A phenylalanine on a loop, with an aspartate two positions before it, marks the site this nanobody faces. A leucine-bearing loop and a helix with another phenylalanine lie nearby. The target is an FeS cluster biogenesis domain-containing protein from Lactobacillaceae, or possibly one domain of it.

Target sequence: MKIEVTEQAQAKLEKYVEADKKILLDLDDGFGRYSDEGTCALLTKFRILVLDEGADLSDYSVHLESPIGTIYFKDSAKAFLDDGMSLKVDPKTQLLVFSNTKEIIDKSVNIIDAK

Starting nanobody (VHH): QVQLVESGGGLVQAGGSLRLSCAASGRISRILVMGWYRQAPGKQRELVAAINFADDIKYGDFVKGRFTISRGNAKNTVYLQMNSLSVEDTAVYYCAAVVFEPSSDGDIYSISDPYWGQGTQVTVSS

All structures and binding effects here are computed predictions, not measurements. Numbering is sequential along each chain, not by an antibody scheme. Each mutant is made from and compared with the baseline, the best design so far.

What does R30K/N52R do to the starting nanobody?

Result: Predicted binding is weaker, and the baseline stays. Binder N52, in CDR2, hydrogen-bonds to target D29 and rests on target F31, whereas R30, in CDR1, only grazes target A79. The mutant cannot be placed reliably. A long arginine may fit poorly where asparagine sits, but the two changes are not separated.

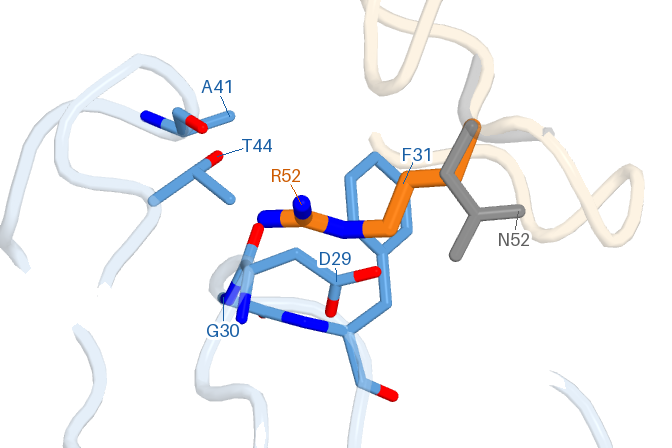
N52R laid onto the earlier design's pose, with the old side chain gray, the new one orange and target residues, including D29 and F31, blue. Here and below, any dashes link polar atoms that lie close in one sampled model; some don't hold up in repeat predictions, and the text doesn't count them.

How does N52V/K58T/A97I fare?

Result: It underperforms in silico and is dropped. With no dependable model of the complex, any explanation is inference. Valine cannot make binder N52's hydrogen bond to target D29, and threonine is probably too short to replace K58, which reaches the backbone of target G30 and lies against F31. Binder A97, in CDR3, only brushes target L42.

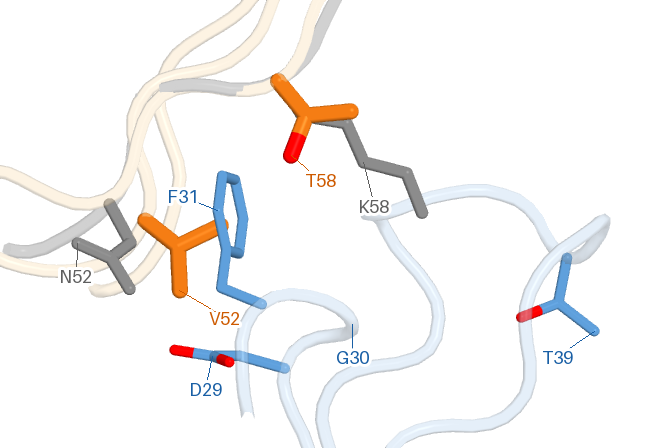
K58T and N52V laid onto the earlier design's pose, with target D29, G30, F31 and T39.

What happens with R30Y alone?

Result: Predicted binding is about the same, so R30 stays. The tyrosine lies against F80 on the target helix, and binder I108 gains contact with target I104. Perhaps offsetting this, binder Y37 loses its hydrogen bond to the backbone of target A41, and binder F53 leaves target L27 and S76.

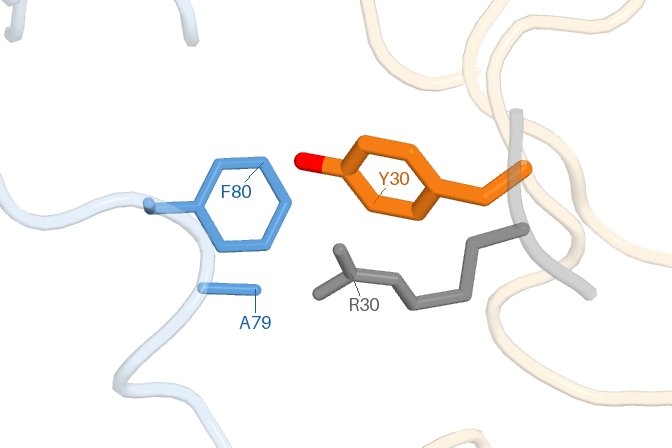
R30Y beside target A79 and F80.

How does V33T/D56A/F100V compare with the baseline?

Result: The baseline outperforms it in silico. Binder V33 and D56 both touch target F31, while F100, in CDR3, sits against target F80 and E103. Valine would cover less of that surface than an aromatic ring, but the mutant's placement is uncertain and no single change can be blamed.

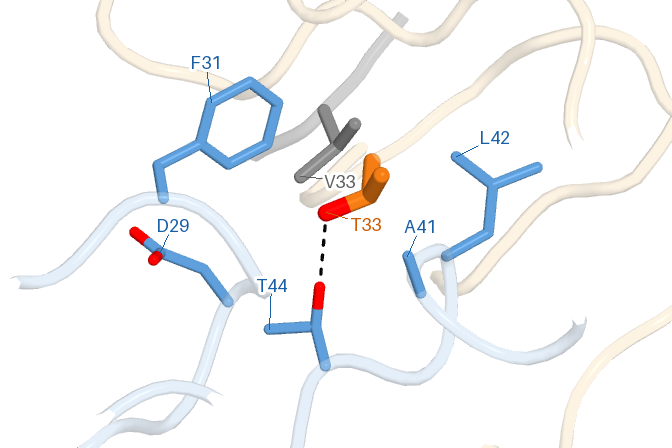
V33T among target D29, F31, L42 and T44.

What is the effect of D56I?

Result: Predicted binding weakens, and D56 is retained. Isoleucine might seem a natural partner for the ring of target F31, yet no convincing bound arrangement emerges. This CDR2 position may prefer a polar or acidic side chain, although its original contact does not show why.

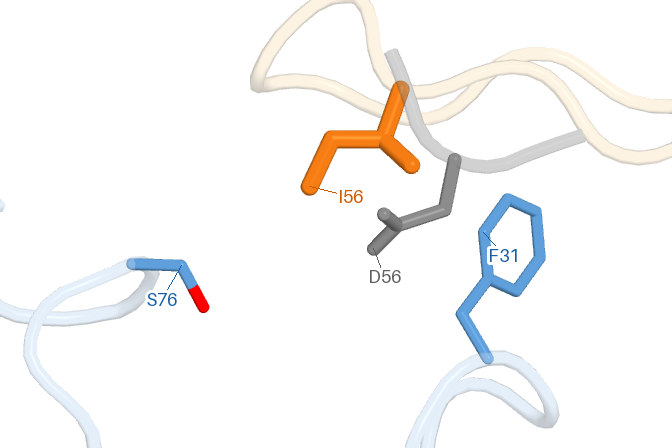
D56I with target F31 and S76.

What follows from D56G/Y109F?

Result: The pair underperforms in silico and is set aside. Glycine removes a side chain that touches target F31, and phenylalanine removes the hydroxyl from binder Y109, which leans on target E103. Either loss could matter, and the mutant's own contacts cannot be assigned.

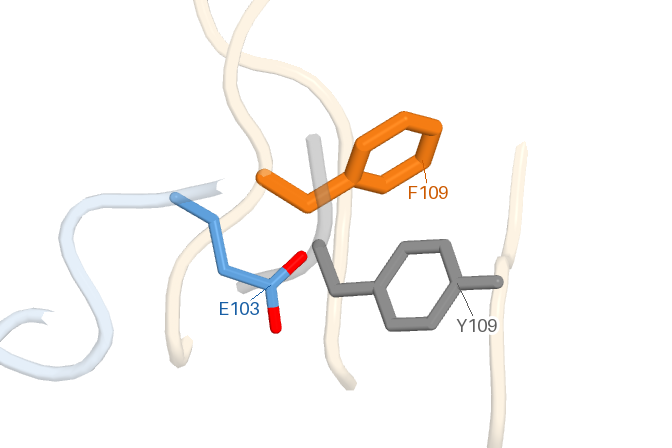
Y109F next to target E103.

Does S110D, in CDR3, alter predicted binding?

Result: It is essentially unchanged, so serine stays. Binder S110 only skims target I104, whereas aspartate forms a salt bridge with target K107. Meanwhile, binder Y37 loses its hydrogen bond to target A41. That loss, or the cost of stripping water from two charges, may cancel the benefit.

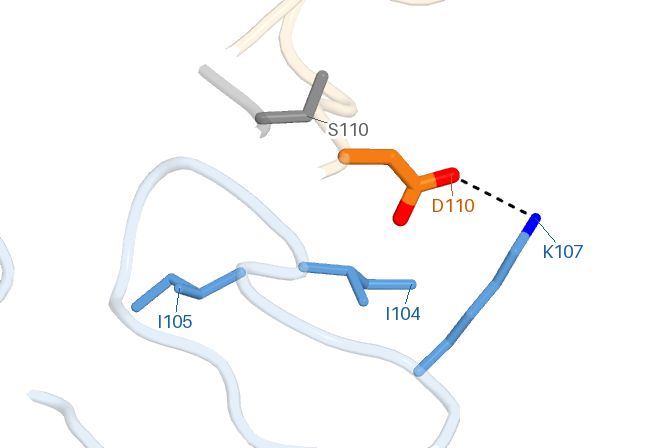
S110D with target I104, I105 and K107.

Where does N52L/I57F/A97M stand?

Result: Its predicted binding is weaker, and it is discarded. Leucine is close to binder N52 in size but cannot hydrogen-bond to target D29. The other changes add bulk where binder I57 and A97 lightly touch target F31 and L42, respectively. Lost polarity and crowding are both plausible, with no trustworthy structure to decide between them.

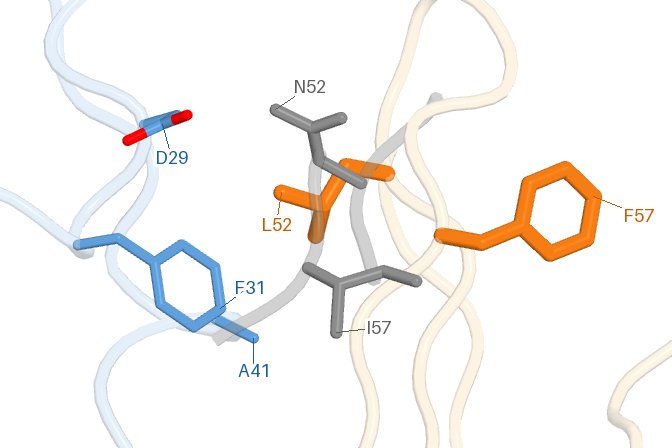
N52L and I57F near target D29, F31 and A41.

What comes of L32I/I57L/F100Y?

Result: This mutant underperforms in silico, leaving the baseline in place. Binder L32 and F100 both contact target F80, so altered branching or an added hydroxyl could disturb the fit around that ring. I57L lies at the fringe of target F31. The complex is too uncertain to identify the cause.

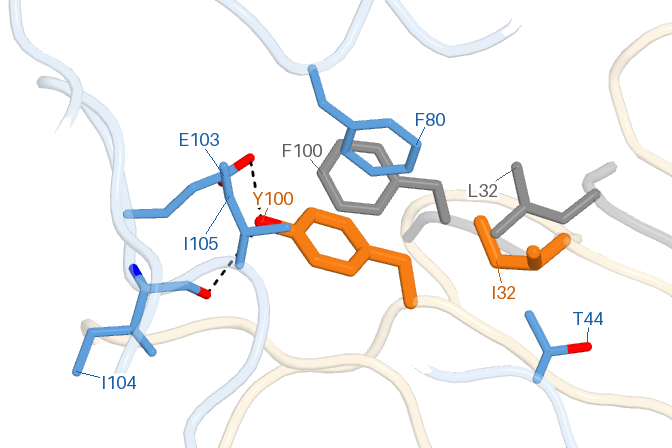
F100Y and L32I with target T44, F80, E103 and I105.

How does V33T behave by itself?

Result: It matches the baseline in silico and is not adopted. Threonine trades valine's contact with target F31 for contact with L42 and a hydrogen bond to T44. Elsewhere, gains include a salt bridge from binder R30 to target E103 and a backbone hydrogen bond from binder I111 to target I105, while binder Y37 and F53 lose contacts. The weaker prediction for V33T/D56A/F100V therefore probably involves its other changes.

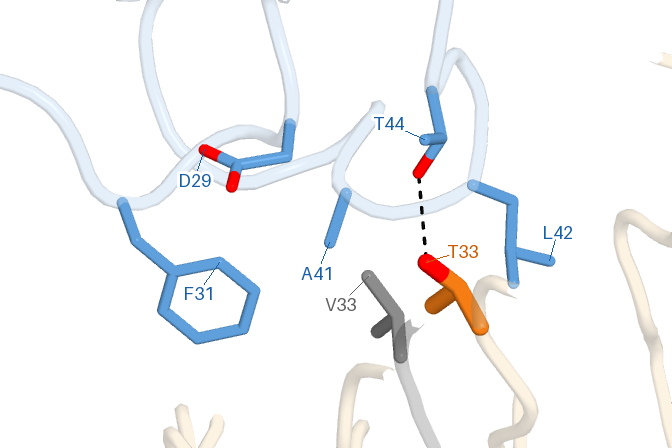
V33T with target F31, A41, L42 and T44.

What does F53I, in CDR2, do?

Result: Predicted binding is stronger, and this mutant becomes the baseline. Binder F53 presses against target L27, S76 and A77, whereas isoleucine only grazes target S76 and A79. Binder P114 gains contact with target L43, and binder Y37 loses its hydrogen bond to target A41. These contacts do not readily explain the gain; perhaps the smaller side chain lets the nanobody settle more easily.

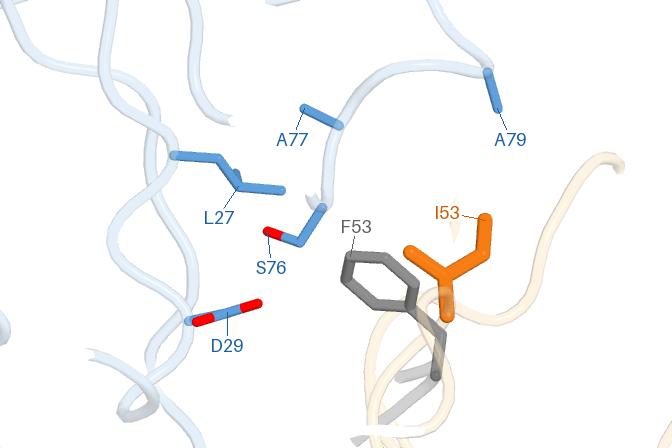
F53I near target L27, S76, A77 and A79.

With I53 in place, how does A54G/D56E fare?

Result: It outperforms the baseline in silico, and both changes carry forward. Glycine loosens the contact with target S76. Glutamate gives up aspartate's contact with target F31 and approaches the like-charged target D29, while binder P114 leaves target L43. None of this accounts for the improvement. Added loop flexibility or a longer acidic side chain may help, but neither change is isolated.

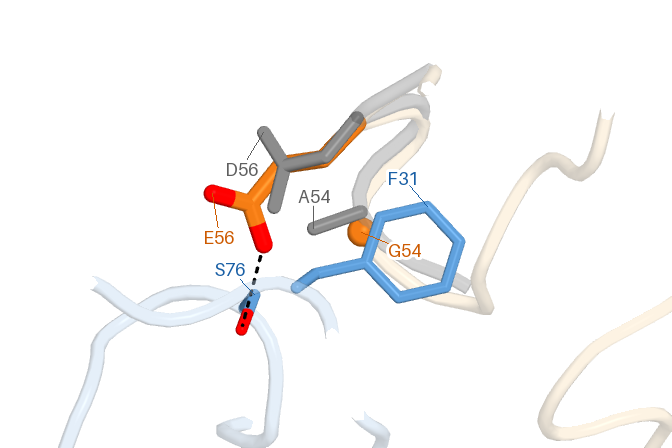
D56E and A54G beside target F31 and S76.

What is the outcome of A50M/G54N/P114Y?

Result: Predicted binding is far weaker, and the baseline stands. All three binder residues grow: A50 at the edge of target F31, G54 near target S76, and P114 against target L42. Replacing glycine and proline also alters backbone preferences. Crowding or loop distortion is plausible, though no reliable complex is available to show it.

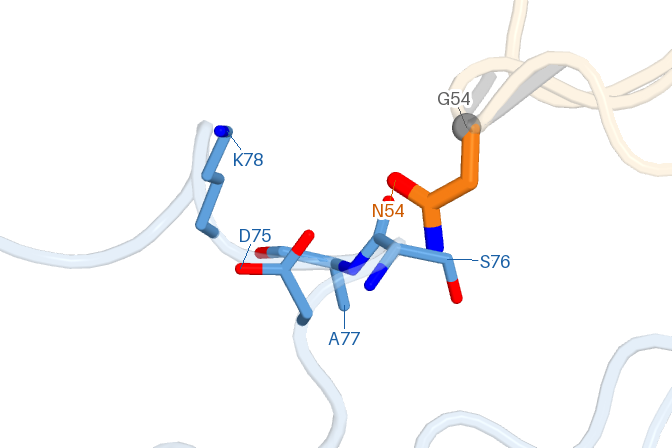
G54N laid onto the earlier design's pose, with target D75, S76, A77 and K78.

How does V33I/I53N compare?

Result: It underperforms in silico and is not kept. Binder I33 retains valine's current contacts with target F31 and L42 and adds D29, but binder L32 and V98 both lose target T44. Asparagine at position 53 remains as peripheral as isoleucine. The extra bulk at 33 may displace its neighbors, although greater polarity at 53 could also contribute.

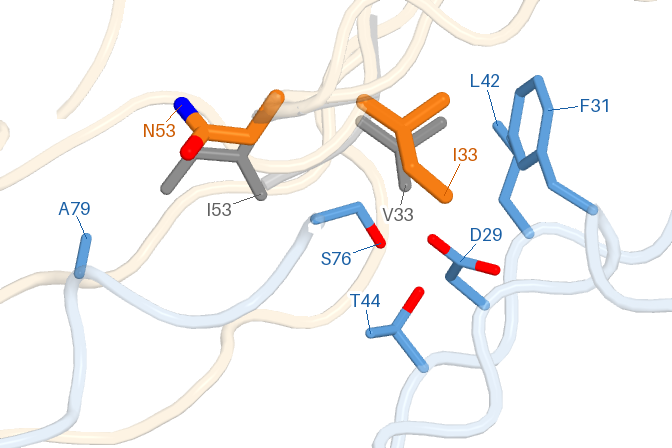
V33I and I53N with target D29, F31, L42, T44 and S76.

What happens with A96L/F100W?

Result: Weaker predicted binding leaves the baseline unchanged. Leucine makes fuller contact with target L42 than alanine does, and tryptophan keeps phenylalanine's contacts with target F80, E103 and I105. However, binder R30 loses the contact with target F80 and the salt bridge to E103 that it has in this baseline, and binder L32 leaves target T44. The larger side chains may fit at their neighbors' expense.

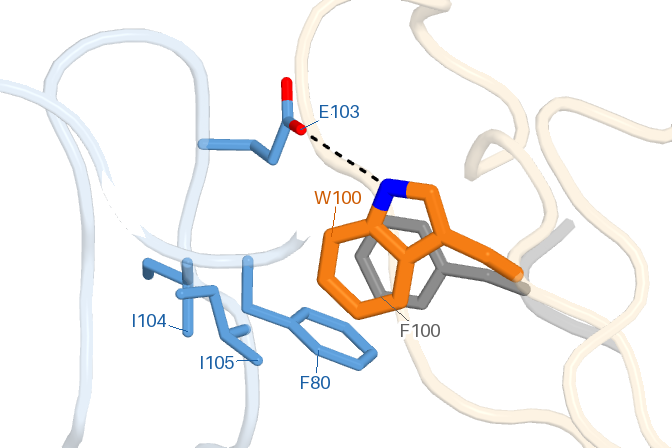
F100W among target F80, E103, I104 and I105.

What does S29L/R30Y/S103D do?

Result: The mutant outperforms the baseline in silico and replaces it. Tyrosine gives up arginine's salt bridge to target E103, but lies against target A79 and F80 and hydrogen-bonds to the A79 backbone. Binder positions 29 and 103 make no consistent target contact before or after. Tyrosine's ring and hydroxyl appear to suit the helix, but R30Y alone is neutral in the starting design, so the accompanying or earlier changes may matter.

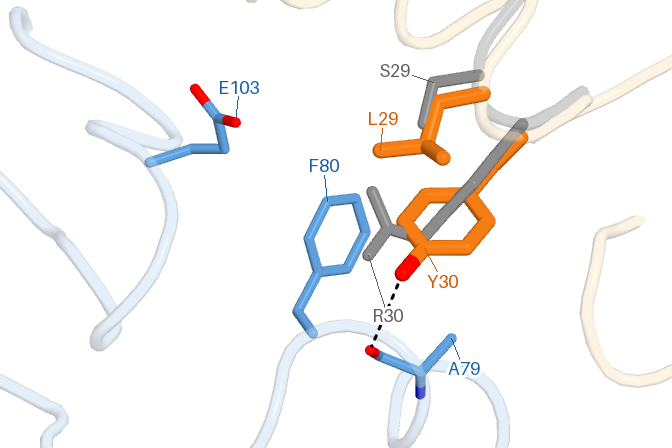
R30Y and S29L with target A79, F80 and E103.

What is the effect of N52G?

Result: Predicted binding is weaker, so N52 stays. Glycine loses the hydrogen bond to target D29 and most of the contact with F31, though binder A50 now meets that ring. This single change suggests that asparagine's compact, polar side chain matters, consistent with the mutants carrying arginine, valine or leucine here.

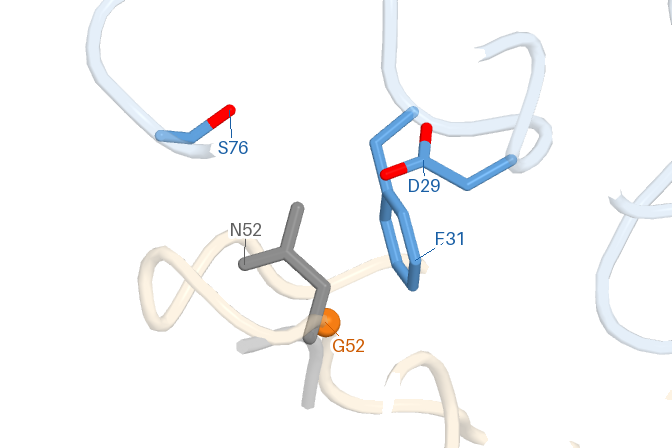
N52G near target D29, F31 and S76.

How does Y30G/A96I/F100L fare?

Result: It underperforms by a wide margin in silico and is dropped. Glycine loses tyrosine's hold on target A79 and F80, while leucine keeps target F80 but no longer reaches E103 or I105. Binder I96 only brushes target A41 and L42, and binder V98 loses target L42. Thinner coverage around the helix is a likely cause, though the contributions cannot be separated.

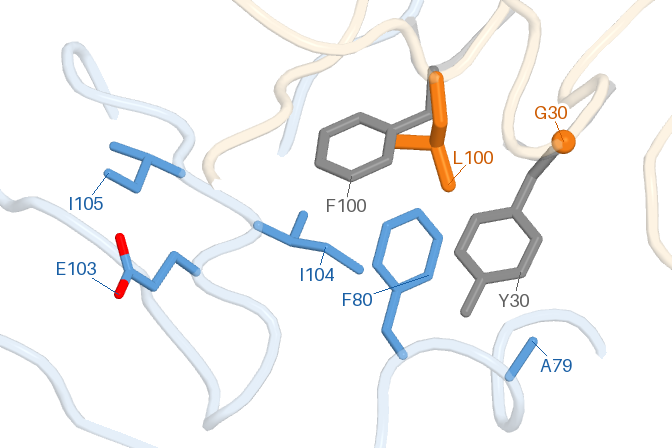
F100L and Y30G with target A79, F80, E103 and I105.

The best design overall carries S29L/R30Y/F53I/A54G/D56E/S103D. Its predicted binding is far stronger than the starting nanobody's, and its interface is modelled with confidence.

Its sequence: QVQLVESGGGLVQAGGSLRLSCAASGRILYILVMGWYRQAPGKQRELVAAINIGDEIKYGDFVKGRFTISRGNAKNTVYLQMNSLSVEDTAVYYCAAVVFEPDSDGDIYSISDPYWGQGTQVTVSS

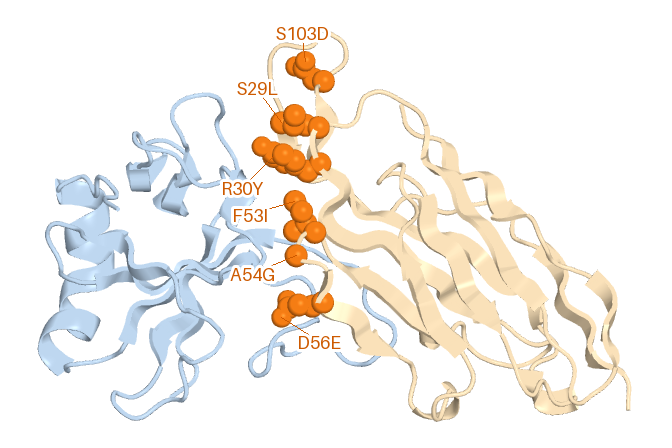
The whole final complex, with the target pale blue, the binder pale orange and side chains that differ from the start as orange spheres.

The predictions favor a binder that surrounds three hydrophobic target residues, F31, L42 and F80, and adds hydrogen bonds beside them. At target F31, binder V33, N52 and K58 supply the packing, with N52 bonding to target D29 and K58 to the backbone of target G30. Target L42 is covered by binder V98 and P114 and the framework aromatics Y37 and W116. At target F80, the favored binder residues are Y30, L32 and F100, while CDR3 residues Y109 and I111 extend the surface over target E103, T44 and F46.

In CDR2, the predictions prefer isoleucine to phenylalanine at 53 and an acidic residue at 56, where glutamate, introduced together with G54, hydrogen-bonds to target S76 in the best design. They disfavor replacing binder N52 or putting isoleucine at 56. With less certainty, because the changes come in groups, they also argue against replacing binder F100 or adding bulk at 50, 54, 96, 97 and 114.